# Side-chain swaps in a nanobody against toxin YoeB

The target is toxin YoeB from the Parcubacteria group.

Target sequence: MLIIYPSKKFEKSYKQLPKQIKIKAKQKDLIFRENPFDSRLKTHKLKGELKECYAYSVDYSYRVLFHFINRKTVLYLDIGTHRIYQ

Starting nanobody, numbered sequentially along the chain: QVQLVESGGGLVRTGGSLRLSCAASGSSFHVLDMKWYRQAPGLQREWIATITVIGEVTYASSVEGRFTGSRENEETVYLYLNNLEPEDTAVYYCEVYVLRGGRTYWGQGTQVTVSS

Predicted structure:
Amino acid sequence: MLIIYPSKKFEKSYKQLPKQIKIKAKQKDLIFRENPFDSRLKTHKLKGELKECYAYSVDYSYRVLFHFINRKTVLYLDIGTHRIYQ
Amino acid sequence: QVQLVESGGGLVRTGGSLRLSCAASGSSFHVLDMKWYRQAPGLQREWIATITVIGEVTYASSVEGRFTGSRENEETVYLYLNNLEPEDTAVYYCEVYVLRGGRTYWGQGTQVTVSS
């Protein structure tokens, strides 16, 4: 089971989410903690300026941006629509 | 832009203590590990401590047991300097690794002077 550290940016972005997205995000977070590469998450590595980061899908529009600190520990960087990559 | 500011340096007597701080500021960035270095006159910059984003600290053997690093939050770390000796006289620098772009930034340094 992964240990998750939410950044201040993630926490701020999470508070601003629609309620229904918060519910979905909590469900996906549970799946992620068990297996970050579960197919339901569509986890993928990013490129360019974010090449040390990954993202997984909360739903069609919303993503979680994250970084592996080590094998068991993950930093959640942001949550939101595609603007989080900017 | 990431700006780093070290503070807390000064003049102290042998055996004294100081607390250094390093604060990162800027928009839209995530800082990961923050490190402390020092540079005495005529010498090369020396790594002292690494403080990870989750607050784990490792030290150079030269300062282990006397210096303590800590992390207040994502942007701010401290270095507690105890039992200072004249040989600890140096400019102390903070270095940060910024996740976006994978860039390293340095502060201007803070002078620590230990008198006998």

Every structure and binding outcome here is a computed prediction, and nothing has been measured.

## Trial 1: L32Y and Y97R

In this model, L32Y and Y97R together appear to leave the binder better at binding the target. In CDR1, Leu32 only packs against target His67, whereas tyrosine adds a hydrogen bond to it and reaches target Leu75. In CDR3, arginine replaces Tyr97's hydrogen bond and packing at target Glu52 with a salt bridge. Either swap could be responsible. Both enter the reference, the best design so far, on which each new trial is built and judged.

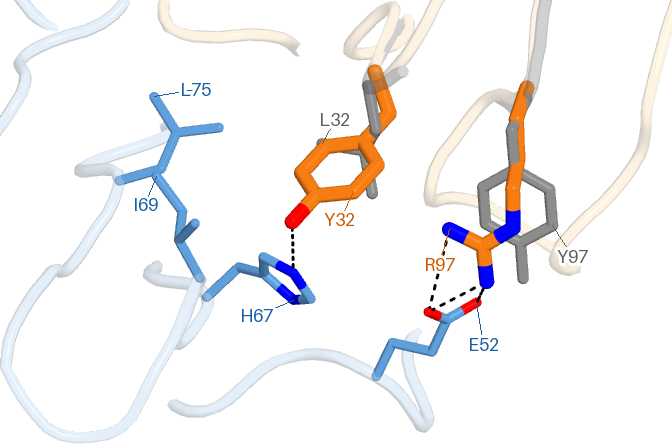
L32Y and Y97R beside target Glu52, His67 and Leu75, with old side chains gray, new ones orange and target residues blue. These views use one predicted model apiece and draw its polar contacts as dashes; only those that persist from model to model count as bonds in the text.

## Trial 2: L99D and R100V

L99D with R100V is predicted to weaken binding severely. In the reference CDR3, Leu99 rests on target His67 and Leu77, while Arg100 lies against target Glu49 and hydrogen-bonds to the backbone of target Gln86. The variant cannot be placed reliably. Aspartate probably suits a leucine surface poorly, and valine lacks arginine's reach, but their effects are entangled. The reference stands.

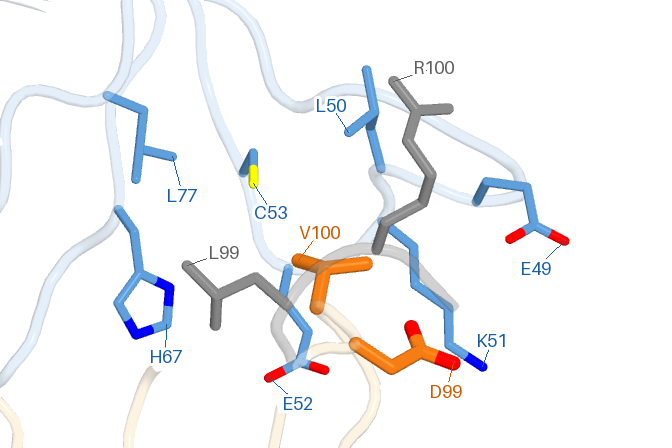
L99D and R100V laid onto the reference pose, near target Glu49, His67 and Leu77.

## Trial 3: F29A

Once F29A is made, the modelled interaction is about as strong as in the reference. Neither phenylalanine nor alanine at this CDR1 position touches the target consistently, so the ring seems dispensable. The swap is not adopted here.

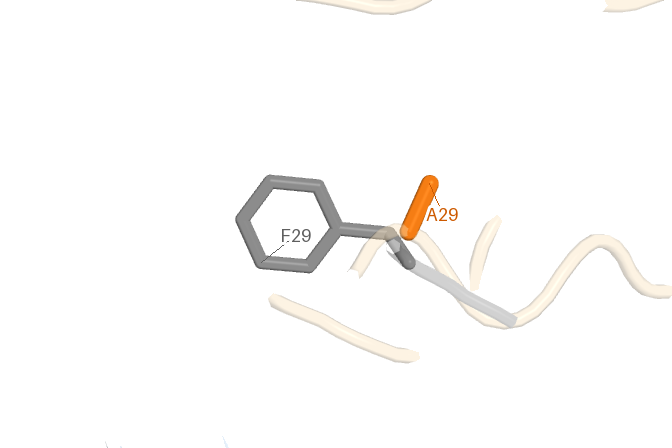
F29A, with no target residue near enough to draw.

## Trial 4: R100S

Introducing R100S sharply lowers the binder's predicted affinity. Serine only grazes target Glu49 and Leu50, giving up arginine's packing on Glu49 and its hydrogen bond to the Gln86 backbone. Polarity alone seems insufficient, and the position probably needs arginine's length, perhaps also its charge. Arg100 stays.

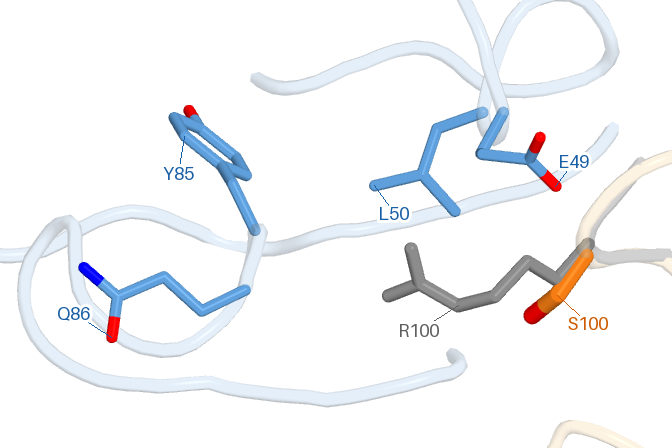
R100S near target Glu49, Leu50 and Gln86.

## Trial 5: G101Y and G102Y

Taken together, G101Y and G102Y appear to strongly disfavor binding in the model. CDR3 residue 101 keeps its backbone-to-backbone hydrogen bond with target Glu49 and now packs there too. Tyr102 lies against target Glu52, which glycine only brushed, but the binder's Arg97 loses its salt bridge to that glutamate. The rings may crowd a loop that needs small residues. Neither swap is kept.

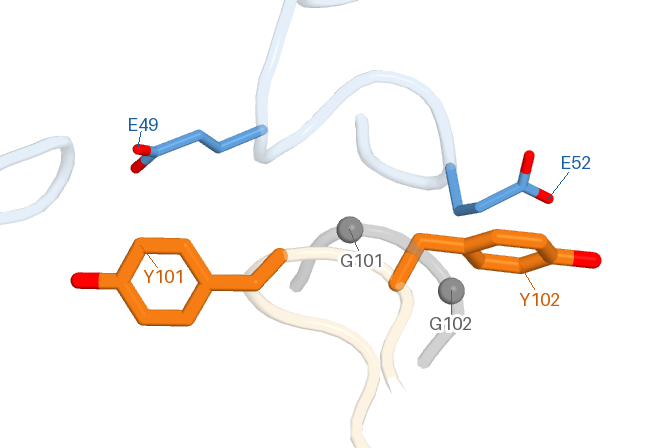
G101Y and G102Y beside target Glu49 and Glu52.

## Trial 6: I54Q and R97Y

In this model, I54Q and R97Y appear to leave the binder far worse at binding the target. They remove CDR2's Ile54, which packs on target Tyr5, and the arginine paired with target Glu52. No dependable binding arrangement emerges, so we cannot tell which loss matters more. Both are dropped.

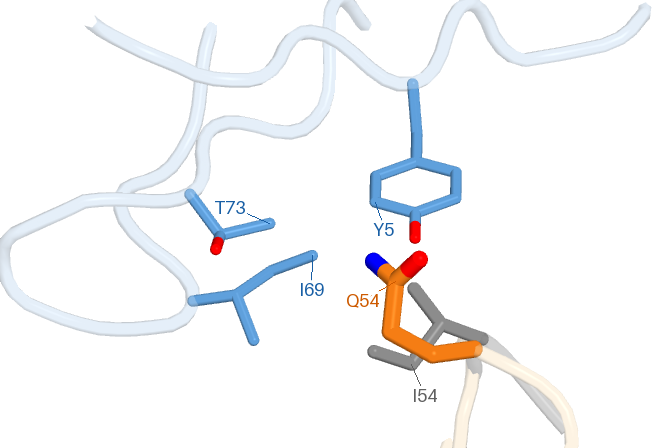
I54Q laid onto the reference pose, near target Tyr5 and Ile69.

## Trial 7: S28D and V53M

S28D with V53M greatly weakens predicted binding. Ser28 in CDR1 only skims target Lys9, and aspartate forms no lasting contact despite its complementary charge. In CDR2, Val53 packs on target Ile69, but methionine finds no steady partner. The binder shifts: its Tyr32 loses the hydrogen bond to target His67 and the packing on Leu75, and its framework Glu74 stops packing on target Lys8. The reference is unchanged.

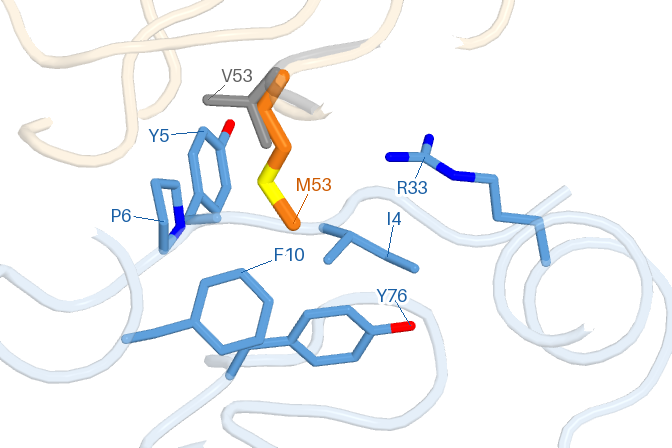
V53M with the old binder laid onto the new pose, near target Ile4, Tyr5, Pro6 and Phe10.

## Trial 8: V53M

Once V53M is made alone, the modelled interaction is again badly undermined. Methionine gives up valine's packing on target Ile69 for a glancing touch on Leu75, and the binder's Tyr32 loses its hydrogen bond to target His67. This swap could therefore explain the previous result by itself. A compact, branched side chain seems to fit here better than a long, flexible one, and Val53 stays.

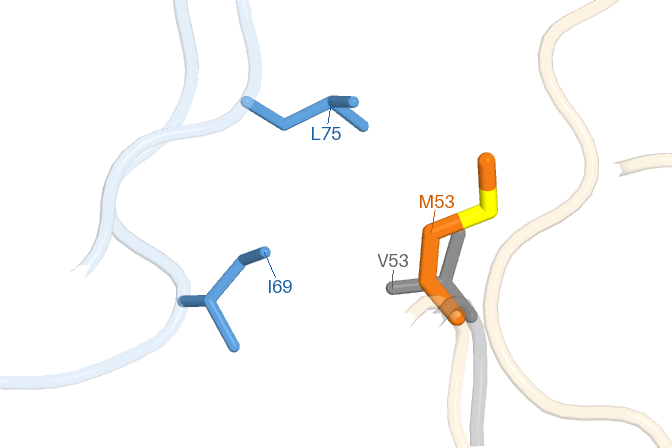
V53M beside target Ile69 and Leu75.

## Trial 9: Y32E and L99E

Introducing Y32E and L99E lowers predicted affinity steeply. Tyr32 and Leu99 together cover target His67, Leu75 and Leu77, and with glutamates in their place the model settles on no convincing complex. Burying carboxylates on this largely nonpolar patch is probably costly, especially near target Glu52. Both swaps are discarded.

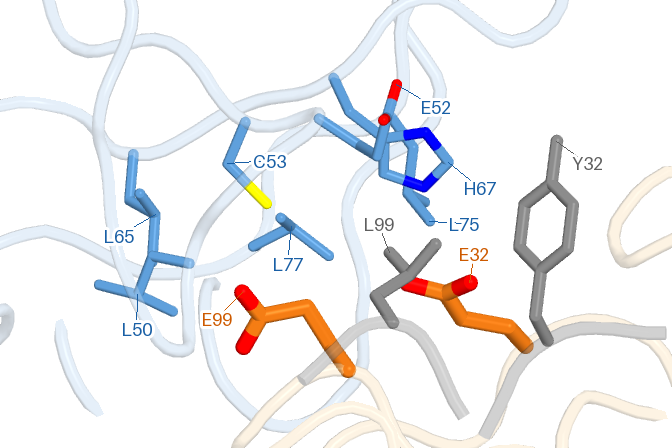
Y32E and L99E near target Glu52, His67, Leu75 and Leu77.

## Trial 10: L99F

Taken on its own, L99F appears to strongly disfavor binding in the model. Phenylalanine keeps leucine's contacts with target His67 and Leu77 and adds Cys53 and Leu75, while the binder's Tyr32 loses Leu75. The ring may be intruding on its neighbor's space, so touching more of the target need not mean a better fit. Leu99 is retained.

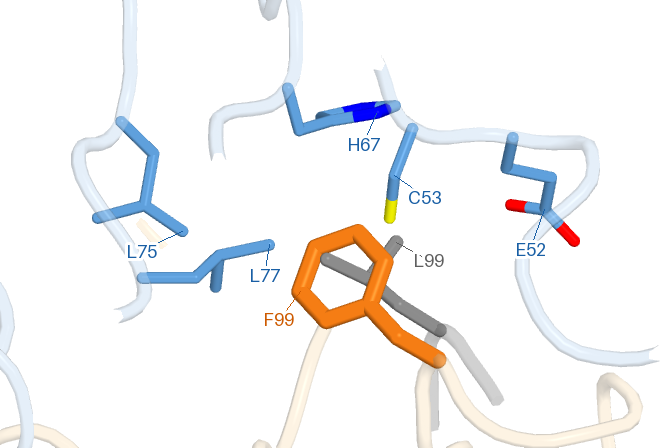
L99F against target Cys53, His67, Leu75 and Leu77.

## Trial 11: Y32Q

In this model, Y32Q appears to leave the binder worse at binding the target. Glutamine preserves the hydrogen bond to target His67 but loses tyrosine's packing on His67 and Leu75. That suggests the aromatic ring contributes in its own right, beyond carrying a hydroxyl. Tyr32 stays.

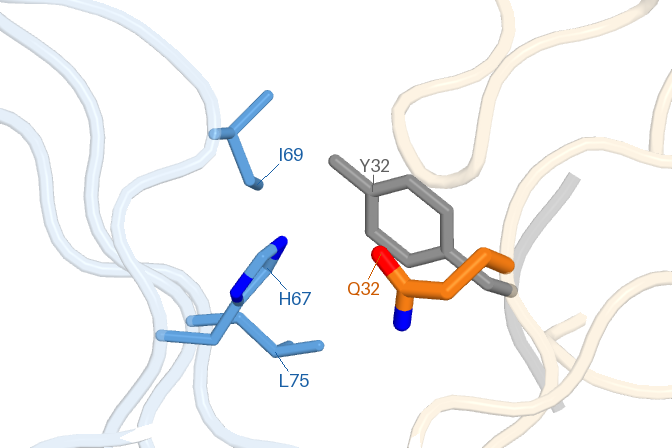
Y32Q beside target His67 and Leu75.

## Trial 12: L99Y

L99Y is expected to weaken binding greatly. Where leucine sits on target His67 and Leu77, tyrosine yields no trustworthy pose to inspect. As with phenylalanine, a rigid ring may be the wrong shape for the space. The swap is set aside.

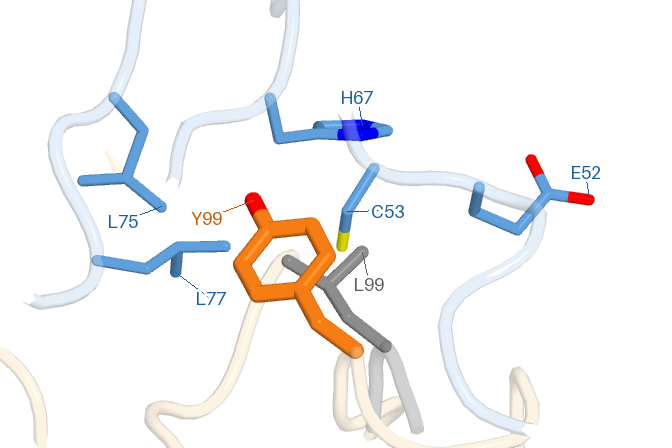
L99Y near target Cys53, His67 and Leu77.

## Trial 13: G102S

Once G102S is made, the predicted interaction is strengthened. Glycine hardly reaches target Glu52, whereas serine hydrogen-bonds to it, and the binder's Arg97 keeps its salt bridge. A small hydroxyl seems able to share the carboxylate, unlike the bulkier arrangement in trial 5. The binder's Arg100 stops packing on target Glu49, so that contact looks expendable. This variant becomes the reference.

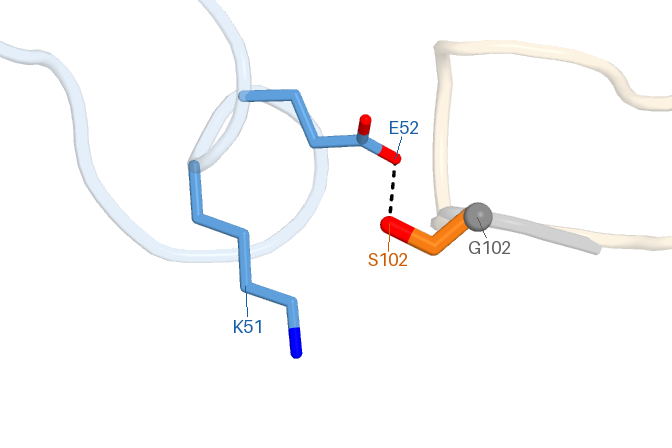
G102S beside target Lys51 and Glu52.

## Trial 14: S28N and F29A

Introducing S28N and F29A raises the binder's predicted affinity. Ser28 has no steady partner in the reference, but asparagine hydrogen-bonds to target Lys9 and the Gln86 backbone, as suits an amide that can both accept and donate. Residue 29 still makes no stable contact.

Elsewhere, binder His30 gains packing on target Leu65, framework Asn73 on target Lys8, and binder Leu99 on target Cys53, while framework Glu75 loses a salt bridge to Lys8. Since F29A alone was neutral earlier, asparagine is the likelier contributor, though it is never tested alone. Both swaps join the reference.

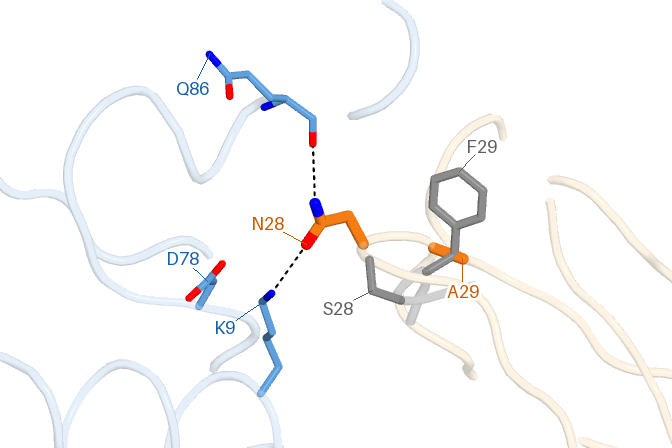
S28N and F29A near target Lys9, Asp78 and Gln86.

## Trial 15: Y32D and R97G

Taken together, Y32D and R97G appear to heavily disfavor binding in the model, which finds no reliable complex. Aspartate removes the ring that covers target His67 and Leu75, and glycine leaves no side chain to pair with target Glu52. Either loss could be serious, and neither swap is carried forward.

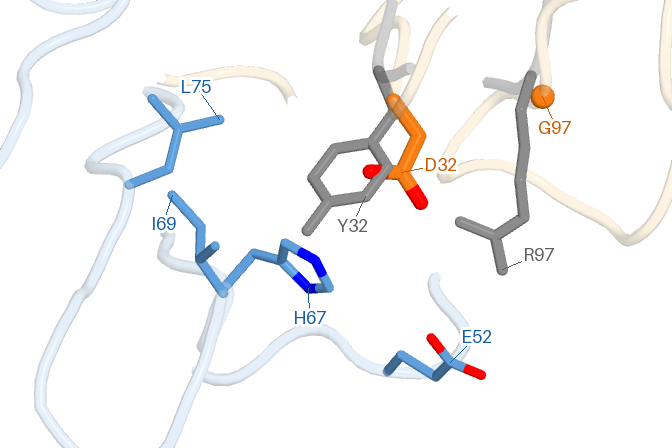
Y32D and R97G near target Glu52, His67 and Leu75.

## Trial 16: R97N and L99M

In this model, R97N and L99M appear to leave the binder much worse at binding the target. Asparagine cannot replace the salt bridge to target Glu52, and methionine may fit less snugly than leucine against target Glu52, Cys53, His67 and Leu77. With the pose uncertain and both positions changed, methionine cannot be judged separately. The reference holds.

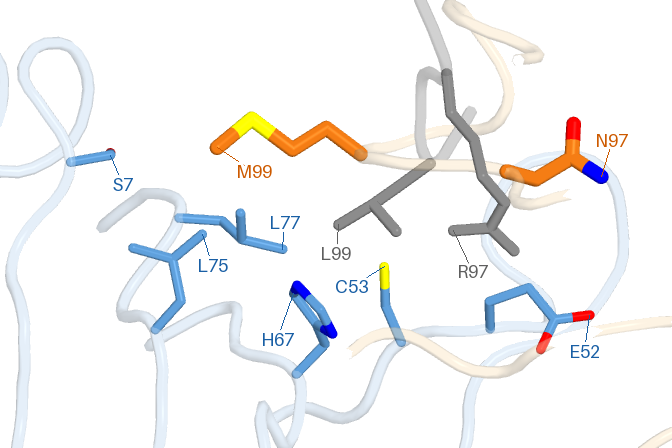
R97N and L99M near target Glu52, Cys53, His67 and Leu77.

## Trial 17: R97Y

R97Y, which restores the starting residue, greatly weakens predicted binding. Tyrosine hydrogen-bonds to target Glu52 and packs on it, but the salt bridge is gone and the binder moves. Its Asn28 loses the bond to the target's Gln86 backbone, its Tyr32 the bond to His67, and its Val53 the packing on Ile69. The charge pair probably helps hold all three CDRs in register. Arg97 stays.

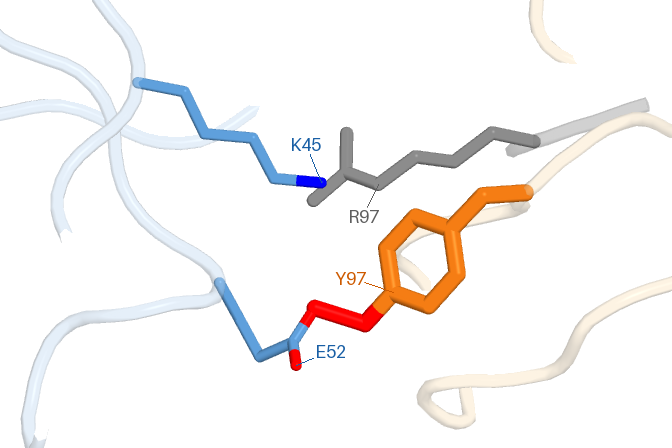
R97Y with the old binder laid onto the new pose, near target Lys45 and Glu52.

## Trial 18: L99W

Once L99W is made, the modelled interaction is severely undermined, and the binder has no well-defined placement. The indole is probably too large for leucine's seat among target Glu52, Cys53, His67 and Leu77, in keeping with the other aromatics. It is not adopted.

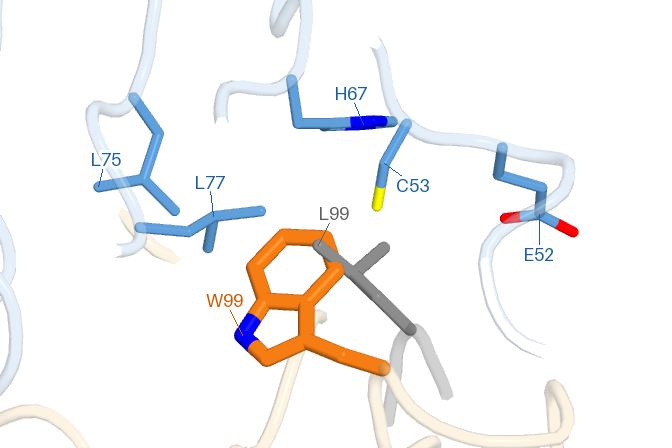
L99W near target Glu52, Cys53, His67 and Leu77.

## Trial 19: L99Y

Introducing L99Y into this newer reference again sharply lowers predicted affinity. This time there is a pose to read, and tyrosine retains only target Leu77 among leucine's partners. Binder Asn28 loses its hydrogen bonds, binder His30 trades target Leu65 for Lys9, and framework Glu75 regains its salt bridge to target Lys8. A poor fit in CDR3 seems to spread to CDR1. Leu99 remains.

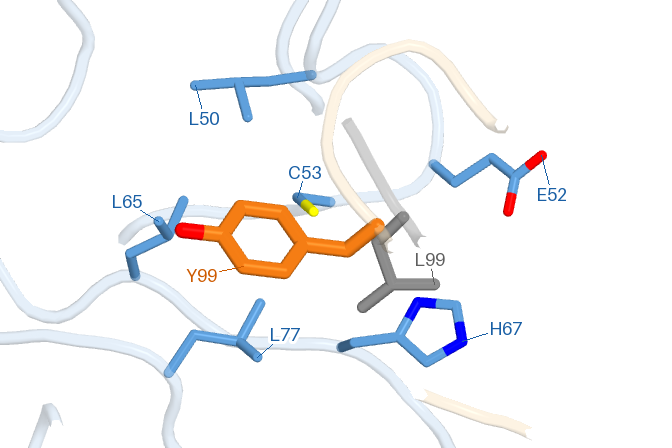
L99Y near target Glu52, Cys53, Leu65, His67 and Leu77.

## S28N, F29A, L32Y, Y97R and G102S together

The best design overall is the one from trial 14, which carries these five swaps. It is predicted to bind far better than the starting nanobody, with a confidently modelled interface.

Final sequence: QVQLVESGGGLVRTGGSLRLSCAASGSNAHVYDMKWYRQAPGLQREWIATITVIGEVTYASSVEGRFTGSRENEETVYLYLNNLEPEDTAVYYCEVRVLRGSRTYWGQGTQVTVSS

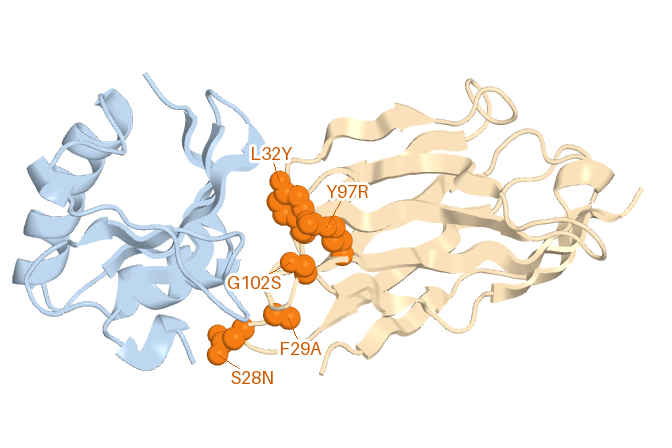
The whole final complex, with the target pale blue, the binder pale orange and the side chains that differ from the start as orange spheres.

## What the target wants from a binder

On the target's strand surface around His67, Ile69, Leu75 and Leu77, the predictions favor closely fitted packing. Binder position 32 does best with tyrosine, which offers both a ring and a hydrogen bond. Position 99 prefers leucine to every aromatic tried, and position 53 prefers valine to methionine. Every variant with an acid at 32 or 99 fares badly, though always alongside another swap.

At the acidic loop containing target Glu49 and Glu52, the predictions favor positive charge and small hydrogen-bonding groups. Binder Arg97 pairs with Glu52, Ser102 hydrogen-bonds to it, and Arg100 reaches across to the target's Gln86 backbone. Binder Gly101 bonds to Glu49 through the backbone, and Arg103, never varied, forms a salt bridge with it. Losing the arginine at 97 or 100, or placing tyrosines at both 101 and 102, is predicted to be very costly.

At the rim, the predictions favor asparagine at binder position 28, linking target Lys9 and Gln86, while position 29 tolerates alanine. Binder His30 on target Leu65 and Leu77, Ile54 on target Tyr5, and framework Asn73 and Glu74 around target Ser7 and Lys8 complete the interface, though none is tested alone. Throughout, the modelled interface disfavors bulk that adds local contacts at the expense of those made by Tyr32 or Arg97.